Mutations in a minibinder against the toxin RelE

An isoleucine on a target helix, just after a loop glycine, lies at the centre of the site on RelE, an addiction module toxin from Bacillota. A valine and several lysines lie nearby, and an 82-residue minibinder covers them with its first two helices. All structures and outcomes described here are computed, not measured.

Target sequence: MELTYKNEKLRNLCENPKYNKELVTKYGIEVSKKLPRRIKELKSFNSLNDVPTNPPFRRHKLTGDRDNQFAISITNQYRLIFRQKENNIIIEDLKEIKIIEIMEVSKHYE

Starting binder sequence: SEEELEKFLFQLLSEMVDVNDEIKENQNEEEVEKFREVIKKGEQALINGVTEETFEEIKKQILNLDFNSEEFKILKAIVEAR

This is the structural model for those sequences.
Amino acid sequence: MELTYKNEKLRNLCENPKYNKELVTKYGIEVSKKLPRRIKELKSFNSLNDVPTNPPFRRHKLTGDRDNQFAISITNQYRLIFRQKENNIIIEDLKEIKIIEIMEVSKHYE
Amino acid sequence: SEEELEKFLFQLLSEMVDVNDEIKENQNEEEVEKFREVIKKGEQALINGVTEETFEEIKKQILNLDFNSEEFKILKAIVEAR
């Protein structure tokens, strides 16, 4: 899949090894290792349909959100929030979602 | 150099995170907690800036772990050789 980012800072945290120490400071060593790995794995899928709903990804659609947002697990404490990048039309068939926008790293409630 | 120590510690902790992810339910809970605590201490050393002294302290704690994992035994040997 093609990945885009809400902002440049988020892109750097996800893709640029120069920012690994900032990831450790903000989220801990586990996220600093796993977030870049999840990004690589997301790029390797052909569509959102190929992203597993079982562990470790636990891909699921977020409720109450108008932007058709989804989450995958990074760790037990953190998840990656993203949405369909394309256009004004909500794509309901996950096999057709091939471009996503990374929105944030978010802490799980637990 | 301190840069080399920082890179080594980062890689080592990353490998220990993989070991932690594969912990089976039948592992000794006290050893699991000690293992995770060493990961946390290493994380703090990375945040504070790694020195030779802080690296040797983390190395000592890793070498004192008696954690039953073939992957960790390999990591322990690598740490000891450094």

Each design mutates the best design so far. Residues belong to the binder unless identified as the target's.

Design 1. Phe10Met + Val17Ala + Asp21Gly + Leu46Ile alters both helices. On helix 1, Phe10 lies against target Asn20, Val24, Ile29 and Ser32, Val17 meets target Ile29, Glu30 and Lys33, and Asp21 pairs with target Lys34. On helix 2, Leu46 grazes target Lys21 and Ile29. Together the mutations weaken predicted binding. No reliable complex emerges, perhaps because of lost packing and a lost salt bridge.

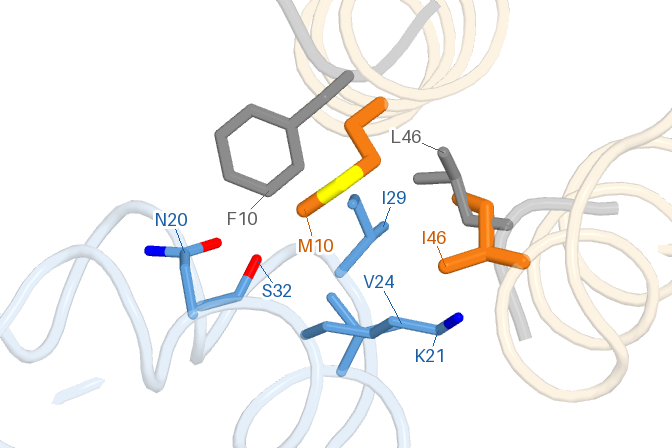
Phe10Met and Leu46Ile near target Lys21, Val24 and Ile29, with old side chains gray, new ones orange and target residues blue. Each close-up shows one of several predicted models, with close polar atoms joined by dashes; some don't hold up in repeat predictions, and the text doesn't count them.

Design 2. Glu43Ile + Gly49Gln changes a helix 2 glutamate and a loop glycine that skims target Lys21. Glu43 rests on target Gly28 and Ile29 and hydrogen-bonds to the latter's backbone. Grafting on the pair greatly loosens the modelled grip. The binder's placement is uncertain, but an isoleucine side chain cannot supply that bond.

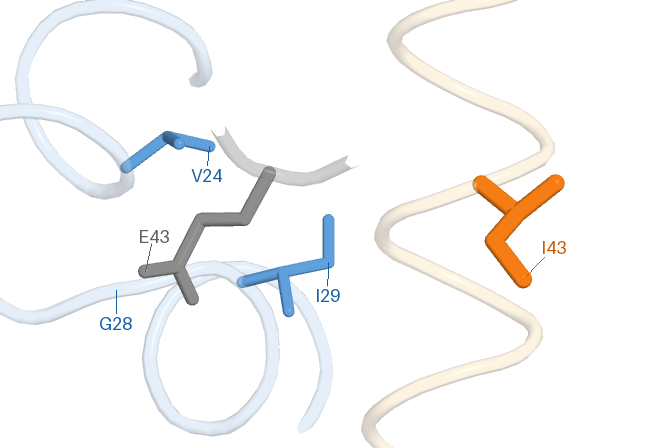
Glu43Ile, overlaid on the earlier pose, near target Val24, Gly28 and Ile29.

Design 3. Ser14Gln + Glu43Val replaces the same glutamate and a helix 1 serine touching target Lys33. In predicted binding, this is a large step backward. No dependable pose results. Valine lacks a hydrogen-bonding side chain and suits helices poorly, though Gln14 may also contribute.

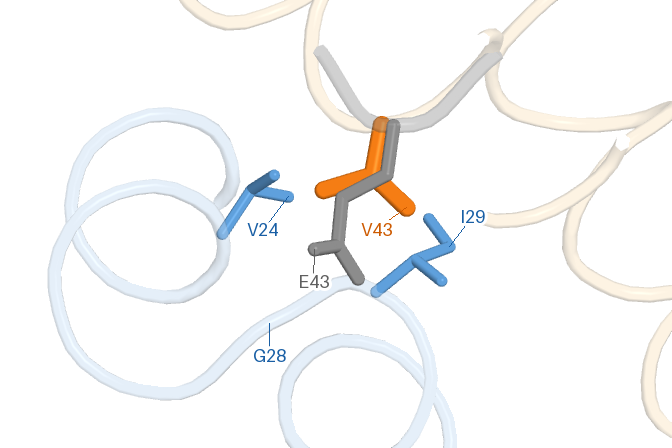
Glu43Val, overlaid on the earlier pose, beside target Gly28 and Ile29.

Design 4. Phe10Tyr + Ser14Lys + Val17Glu + Glu43Asn changes residues surrounding target Ile29 and Lys33. The variant's computed affinity falls sharply, and its position is unresolved. Possible costs include a charge against target Ile29, repulsion from target Lys33 and shorter reach at position 43.

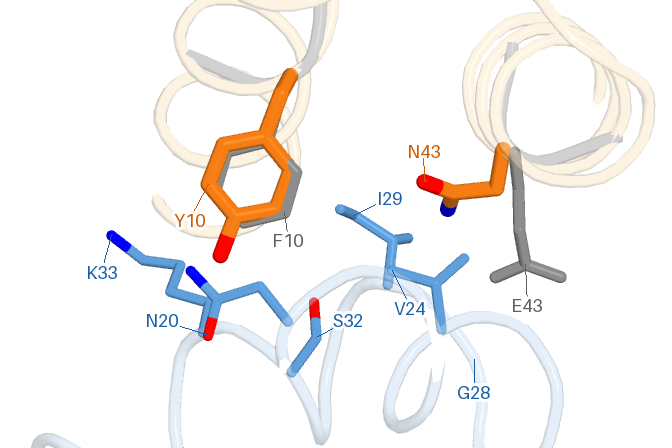
Phe10Tyr and Glu43Asn, overlaid on the earlier pose, around target Val24, Ile29 and Ser32.

Design 5. Ser14Glu + Asp21Trp replaces the serine beside target Lys33 and the aspartate that pairs with target Lys34 near the like-charged target Glu30. The mutations greatly weaken predicted binding. Without a trustworthy complex, one can only infer that added bulk or the lost salt bridge outweighs any relief from repulsion.

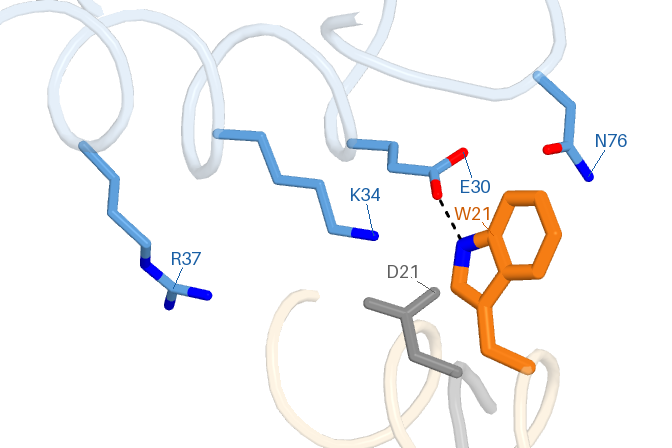
Asp21Trp near target Glu30, Lys34, Arg37 and Asn76.

Design 6. Asp18Glu + Glu43Asp lengthens the helix 1 acid paired with target Lys33 and Arg37 and shortens the one bonded to the target backbone. The modelled grip becomes much looser, with no settled pose. Both charges are preserved, suggesting that side-chain reach matters.

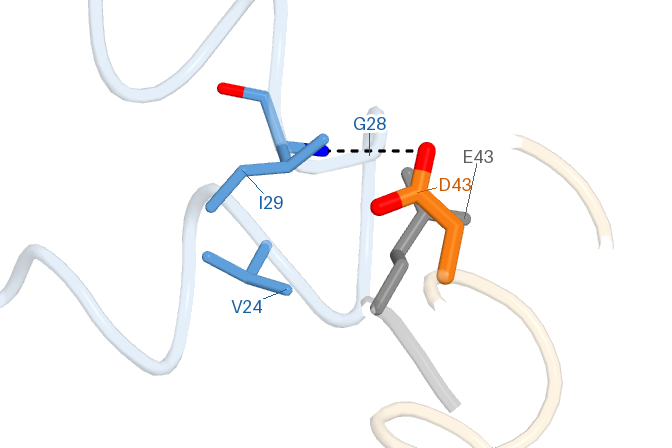
Glu43Asp beside target Val24, Gly28 and Ile29.

Design 7. Leu46Glu + Ile47Phe changes the lightly engaged leucine and its helix 2 neighbour, which sits against target Val24 and Thr25. For predicted binding, this is a major setback. The arrangement is uncertain, but the new charge or the bulky ring may fit poorly near target Val24.

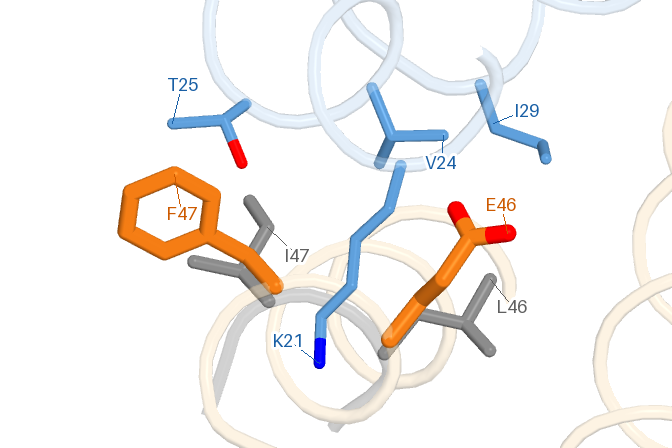
Leu46Glu and Ile47Phe, overlaid on the earlier pose, near target Lys21, Val24 and Thr25.

Design 8. Leu46Tyr + Glu80Asn, still made on the starting binder, replaces the leucine grazing target Lys21 and Ile29 and a helix 4 residue without stable target contact. Computed affinity rises sharply, and both mutations are carried forward. Tyr46 lies against target Asn20, Lys21 and Val24, and Glu43 gains contact with that valine, although Asp18 loses target Arg37. The ring probably covers surface that leucine hardly reaches.

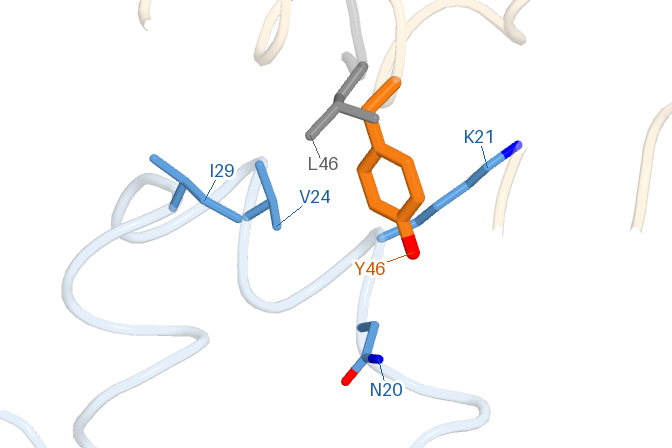
Leu46Tyr near target Asn20, Lys21, Val24 and Ile29.

Design 9. Phe10Val + Glu43Met + Tyr46Gly + Ile47Arg replaces side chains covering the target from Asn20 to Ser32. The set severely weakens predicted binding and leaves no credible pose. Removing both aromatic rings and the glutamate's hydrogen bond plausibly dismantles much of the interface.

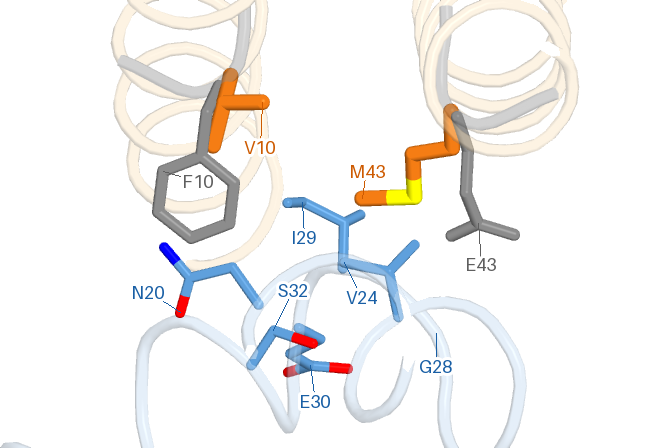
Glu43Met and Phe10Val, overlaid on the earlier pose, around target Val24, Gly28 and Ile29.

Design 10. Phe10Tyr + Ile39Met + Glu71Gln + Phe72Tyr changes the ring on target Asn20, Ile29 and Ser32, a helix 2 residue brushing target Ile29, and two helix 4 residues without lasting target contact. Grafting these onto the best design so far improves its modelled grip, and all are kept. Tyr10 retains packing against target Asn20 and Ile29 and hydrogen-bonds to target Ser32. Met39 remains peripheral, and Ser14 loses its packing against target Lys33. The new hydroxyl may help, but its effect is not isolated.

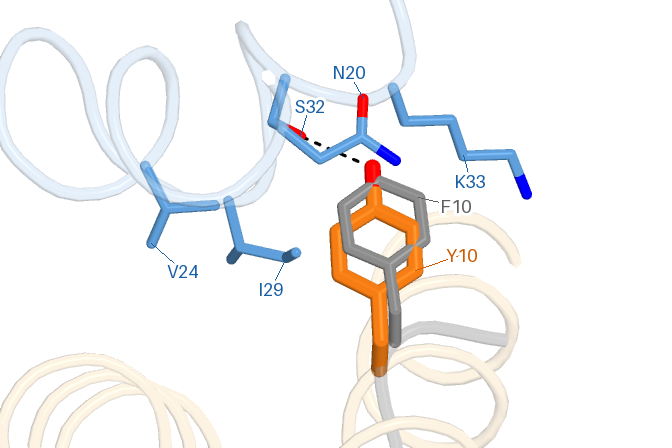
Phe10Tyr near target Asn20, Ile29 and Ser32.

Design 11. Tyr10Ser + Asp18Lys + Asp21Glu + Glu43Leu alters the polar partners of target Ser32, Lys33, Lys34 and the Ile29 backbone. Predicted binding takes a large step backward, and the binder cannot be placed reliably. Likely costs are the missing ring, lost backbone bonding and a positive charge facing target Lys33.

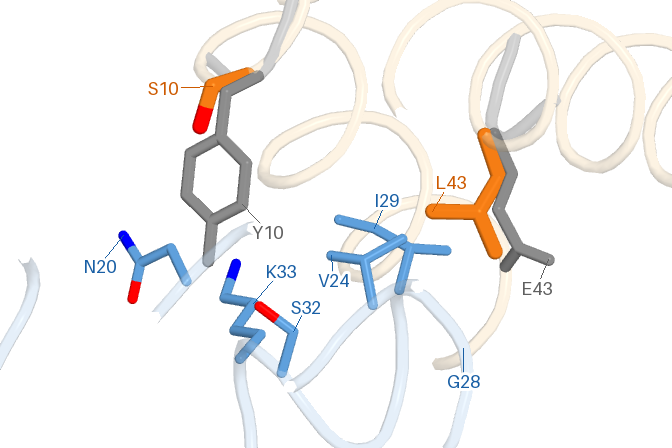
Glu43Leu and Tyr10Ser, overlaid on the earlier pose, near target Gly28, Ile29 and Ser32.

Design 12. Asp21Glu + Tyr46Glu lengthens the partner of target Lys34 and replaces the ring now on target Lys21 and Val24. Expected affinity drops steeply, with no well-defined complex. Glutamate may be a poor substitute for aromatic packing even beside a lysine, though Glu21 could share the blame.

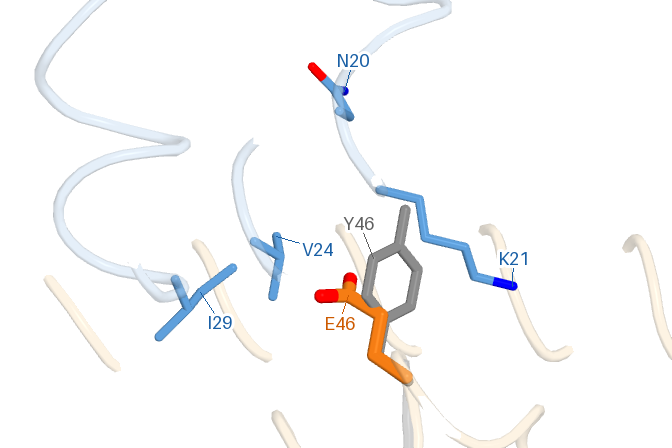
Tyr46Glu, overlaid on the earlier pose, beside target Lys21 and Val24.

Design 13. Glu6Lys + Val17Ala reverses a helix 1 charge paired with target Lys21 and trims the valine on target Ile29, Glu30 and Lys33. The pair greatly weakens predicted binding. The pose is uncertain, but charge repulsion and reduced nonpolar contact are both plausible causes.

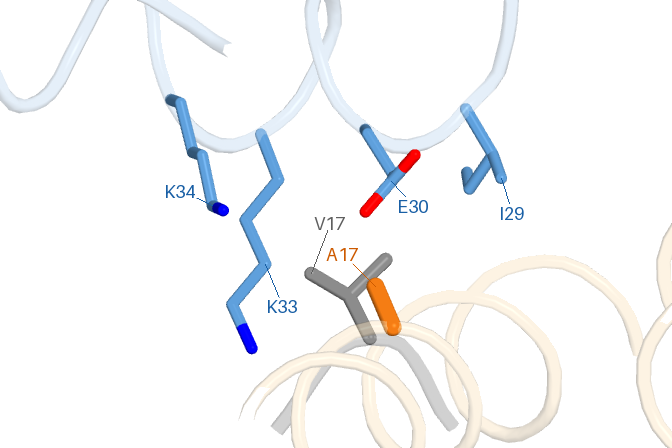
Val17Ala near target Ile29, Glu30, Lys33 and Lys34.

Design 14. Leu13Asn + Ser14Ala changes a helix 1 leucine resting on target Ile29 and the serine whose backbone now hydrogen-bonds to target Lys33. Adding these mutations loosens the modelled grip. Both contacts persist, so they do not explain the decline. Polar asparagine may simply suit the target isoleucine less well.

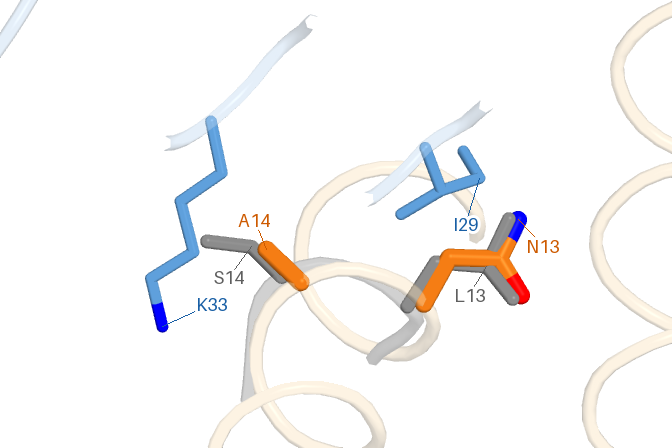
Ser14Ala and Leu13Asn beside target Ile29 and Lys33.

Design 15. Glu6Leu + Leu13Phe replaces the acid paired with target Lys21 and the leucine on target Ile29. In computed binding, this falls far behind the best design so far. Leu6 makes no lasting target contact, while Phe13 touches target Ile29 and Lys33. Tyr10 and Ser14 lose their hydrogen bonds to the target, Ser14 regains packing, and Asp18 switches from target Lys33 to target Arg37. The missing Glu6 salt bridge and rearrangement around the larger ring may both contribute.

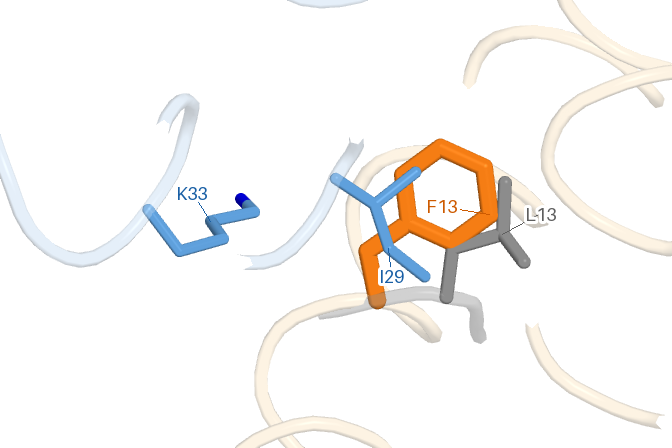
Leu13Phe beside target Ile29 and Lys33.

Design 16. Leu13Asn + Glu43Gln puts amides at two positions touching target Ile29. The variant's predicted affinity decreases. Asn13 still touches that residue, and Gln43 keeps the bond to its backbone but no longer packs against it. Since Leu13Asn also accompanies a decline in design 14, glutamine itself may cost little.

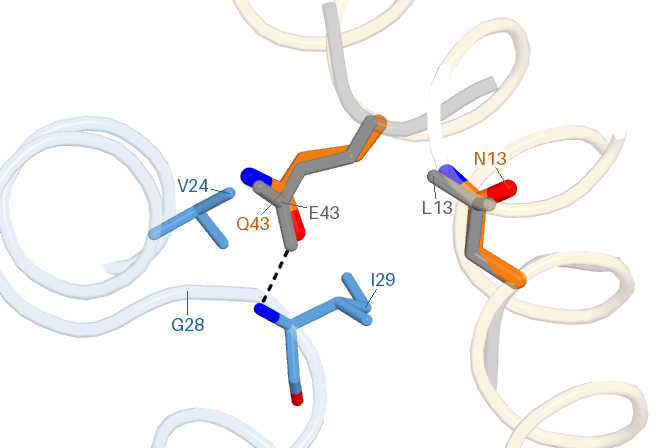
Glu43Gln and Leu13Asn near target Val24, Gly28 and Ile29.

Design 17. Ser14Leu + Glu37Lys changes the serine bonded through its backbone to target Lys33 and a helix 2 residue without persistent target contact. The mutations strengthen predicted binding, and both are retained. Leu14 keeps that bond and lies against target Ile29 and Lys33. Met39 also settles onto target Ile29, while Tyr10 loses its bond to target Ser32. Fuller burial of the target isoleucine probably explains the gain.

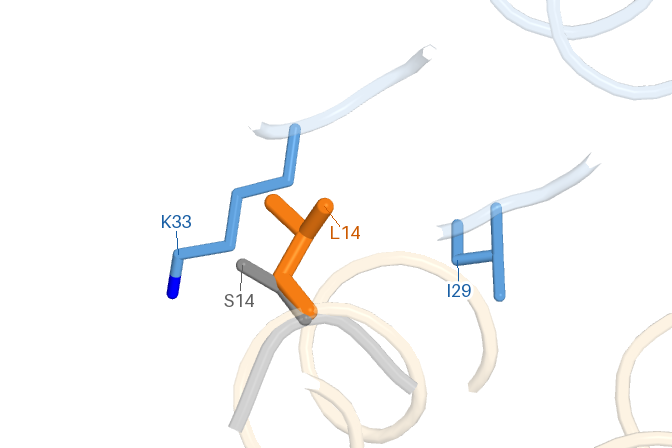
Ser14Leu beside target Ile29 and Lys33.

Design 18. Leu14Ile + Glu43Asp reshapes the leucine on target Ile29 and Lys33 and shortens the glutamate spanning target Val24, Gly28 and Ile29. The modelled grip loosens drastically. Ile14 preserves the leucine's contacts, but Asp43 touches only target Ile29 and loses the backbone bond. Met39 also loses its packing, although Tyr10 bonds to target Ser32 again. Aspartate's short reach is the likeliest cause, consistent with design 6.

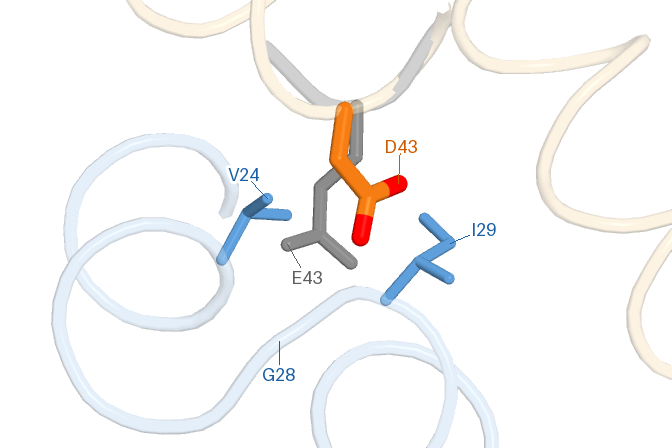
Glu43Asp near target Val24, Gly28 and Ile29.

Design 19. Glu6Gln + Leu14Tyr + Asp18Asn + Glu43Pro neutralises the partners of target Lys21 and Lys33 and changes two residues on target Ile29. For predicted binding, this is a large step back, and no convincing pose emerges. Besides the loss of salt bridges, proline may distort helix 2 and cannot replace the glutamate's hydrogen bond.

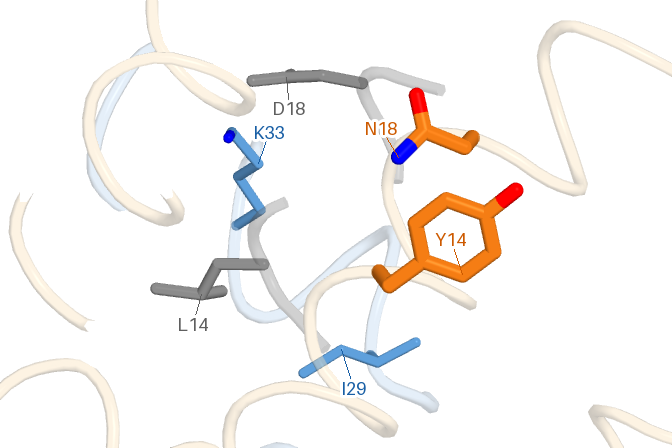
Leu14Tyr and Asp18Asn, overlaid on the earlier pose, near target Ile29 and Lys33.

The best design overall is design 17, carrying Phe10Tyr + Ser14Leu + Glu37Lys + Ile39Met + Leu46Tyr + Glu71Gln + Phe72Tyr + Glu80Asn. Its interface is modelled with confidence, and its predicted binding is far better than that of the starting binder.

Final binder sequence: SEEELEKFLYQLLLEMVDVNDEIKENQNEEEVEKFRKVMKKGEQAYINGVTEETFEEIKKQILNLDFNSEQYKILKAIVNAR

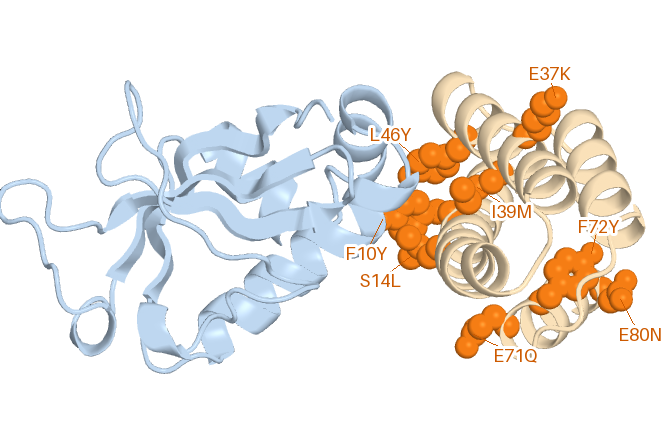
The final complex, with the target pale blue, the binder pale orange and side chains differing from the start as orange spheres.

The predictions favor a binder that surrounds target Ile29 with nonpolar surface, supplied here by Tyr10, Leu13, Leu14, Val17 and Met39. The hydrogen bond from Tyr10 to target Ser32 appears dispensable. They also favor tyrosine at position 46, across target Lys21 and Val24, with Ile47 against target Val24 and Thr25. Position 43 appears to need a hydrogen-bond acceptor long enough to reach the backbone of target Ile29: glutamate is preferred, and glutamine also keeps the bond. At the rim, Glu6, Asp18 and Asp21 complement target Lys21, Lys33 and Lys34, respectively.

The predictions disfavor short or nonpolar side chains at position 43, loss of the rings at 10 and 46, asparagine or phenylalanine at 13, alanine or glutamate at 17, and removal or reversal of the rim charges. Because every design combines mutations, these preferences remain inferences, pointing to a snug nonpolar centre, an anchor to the target backbone and an acidic edge.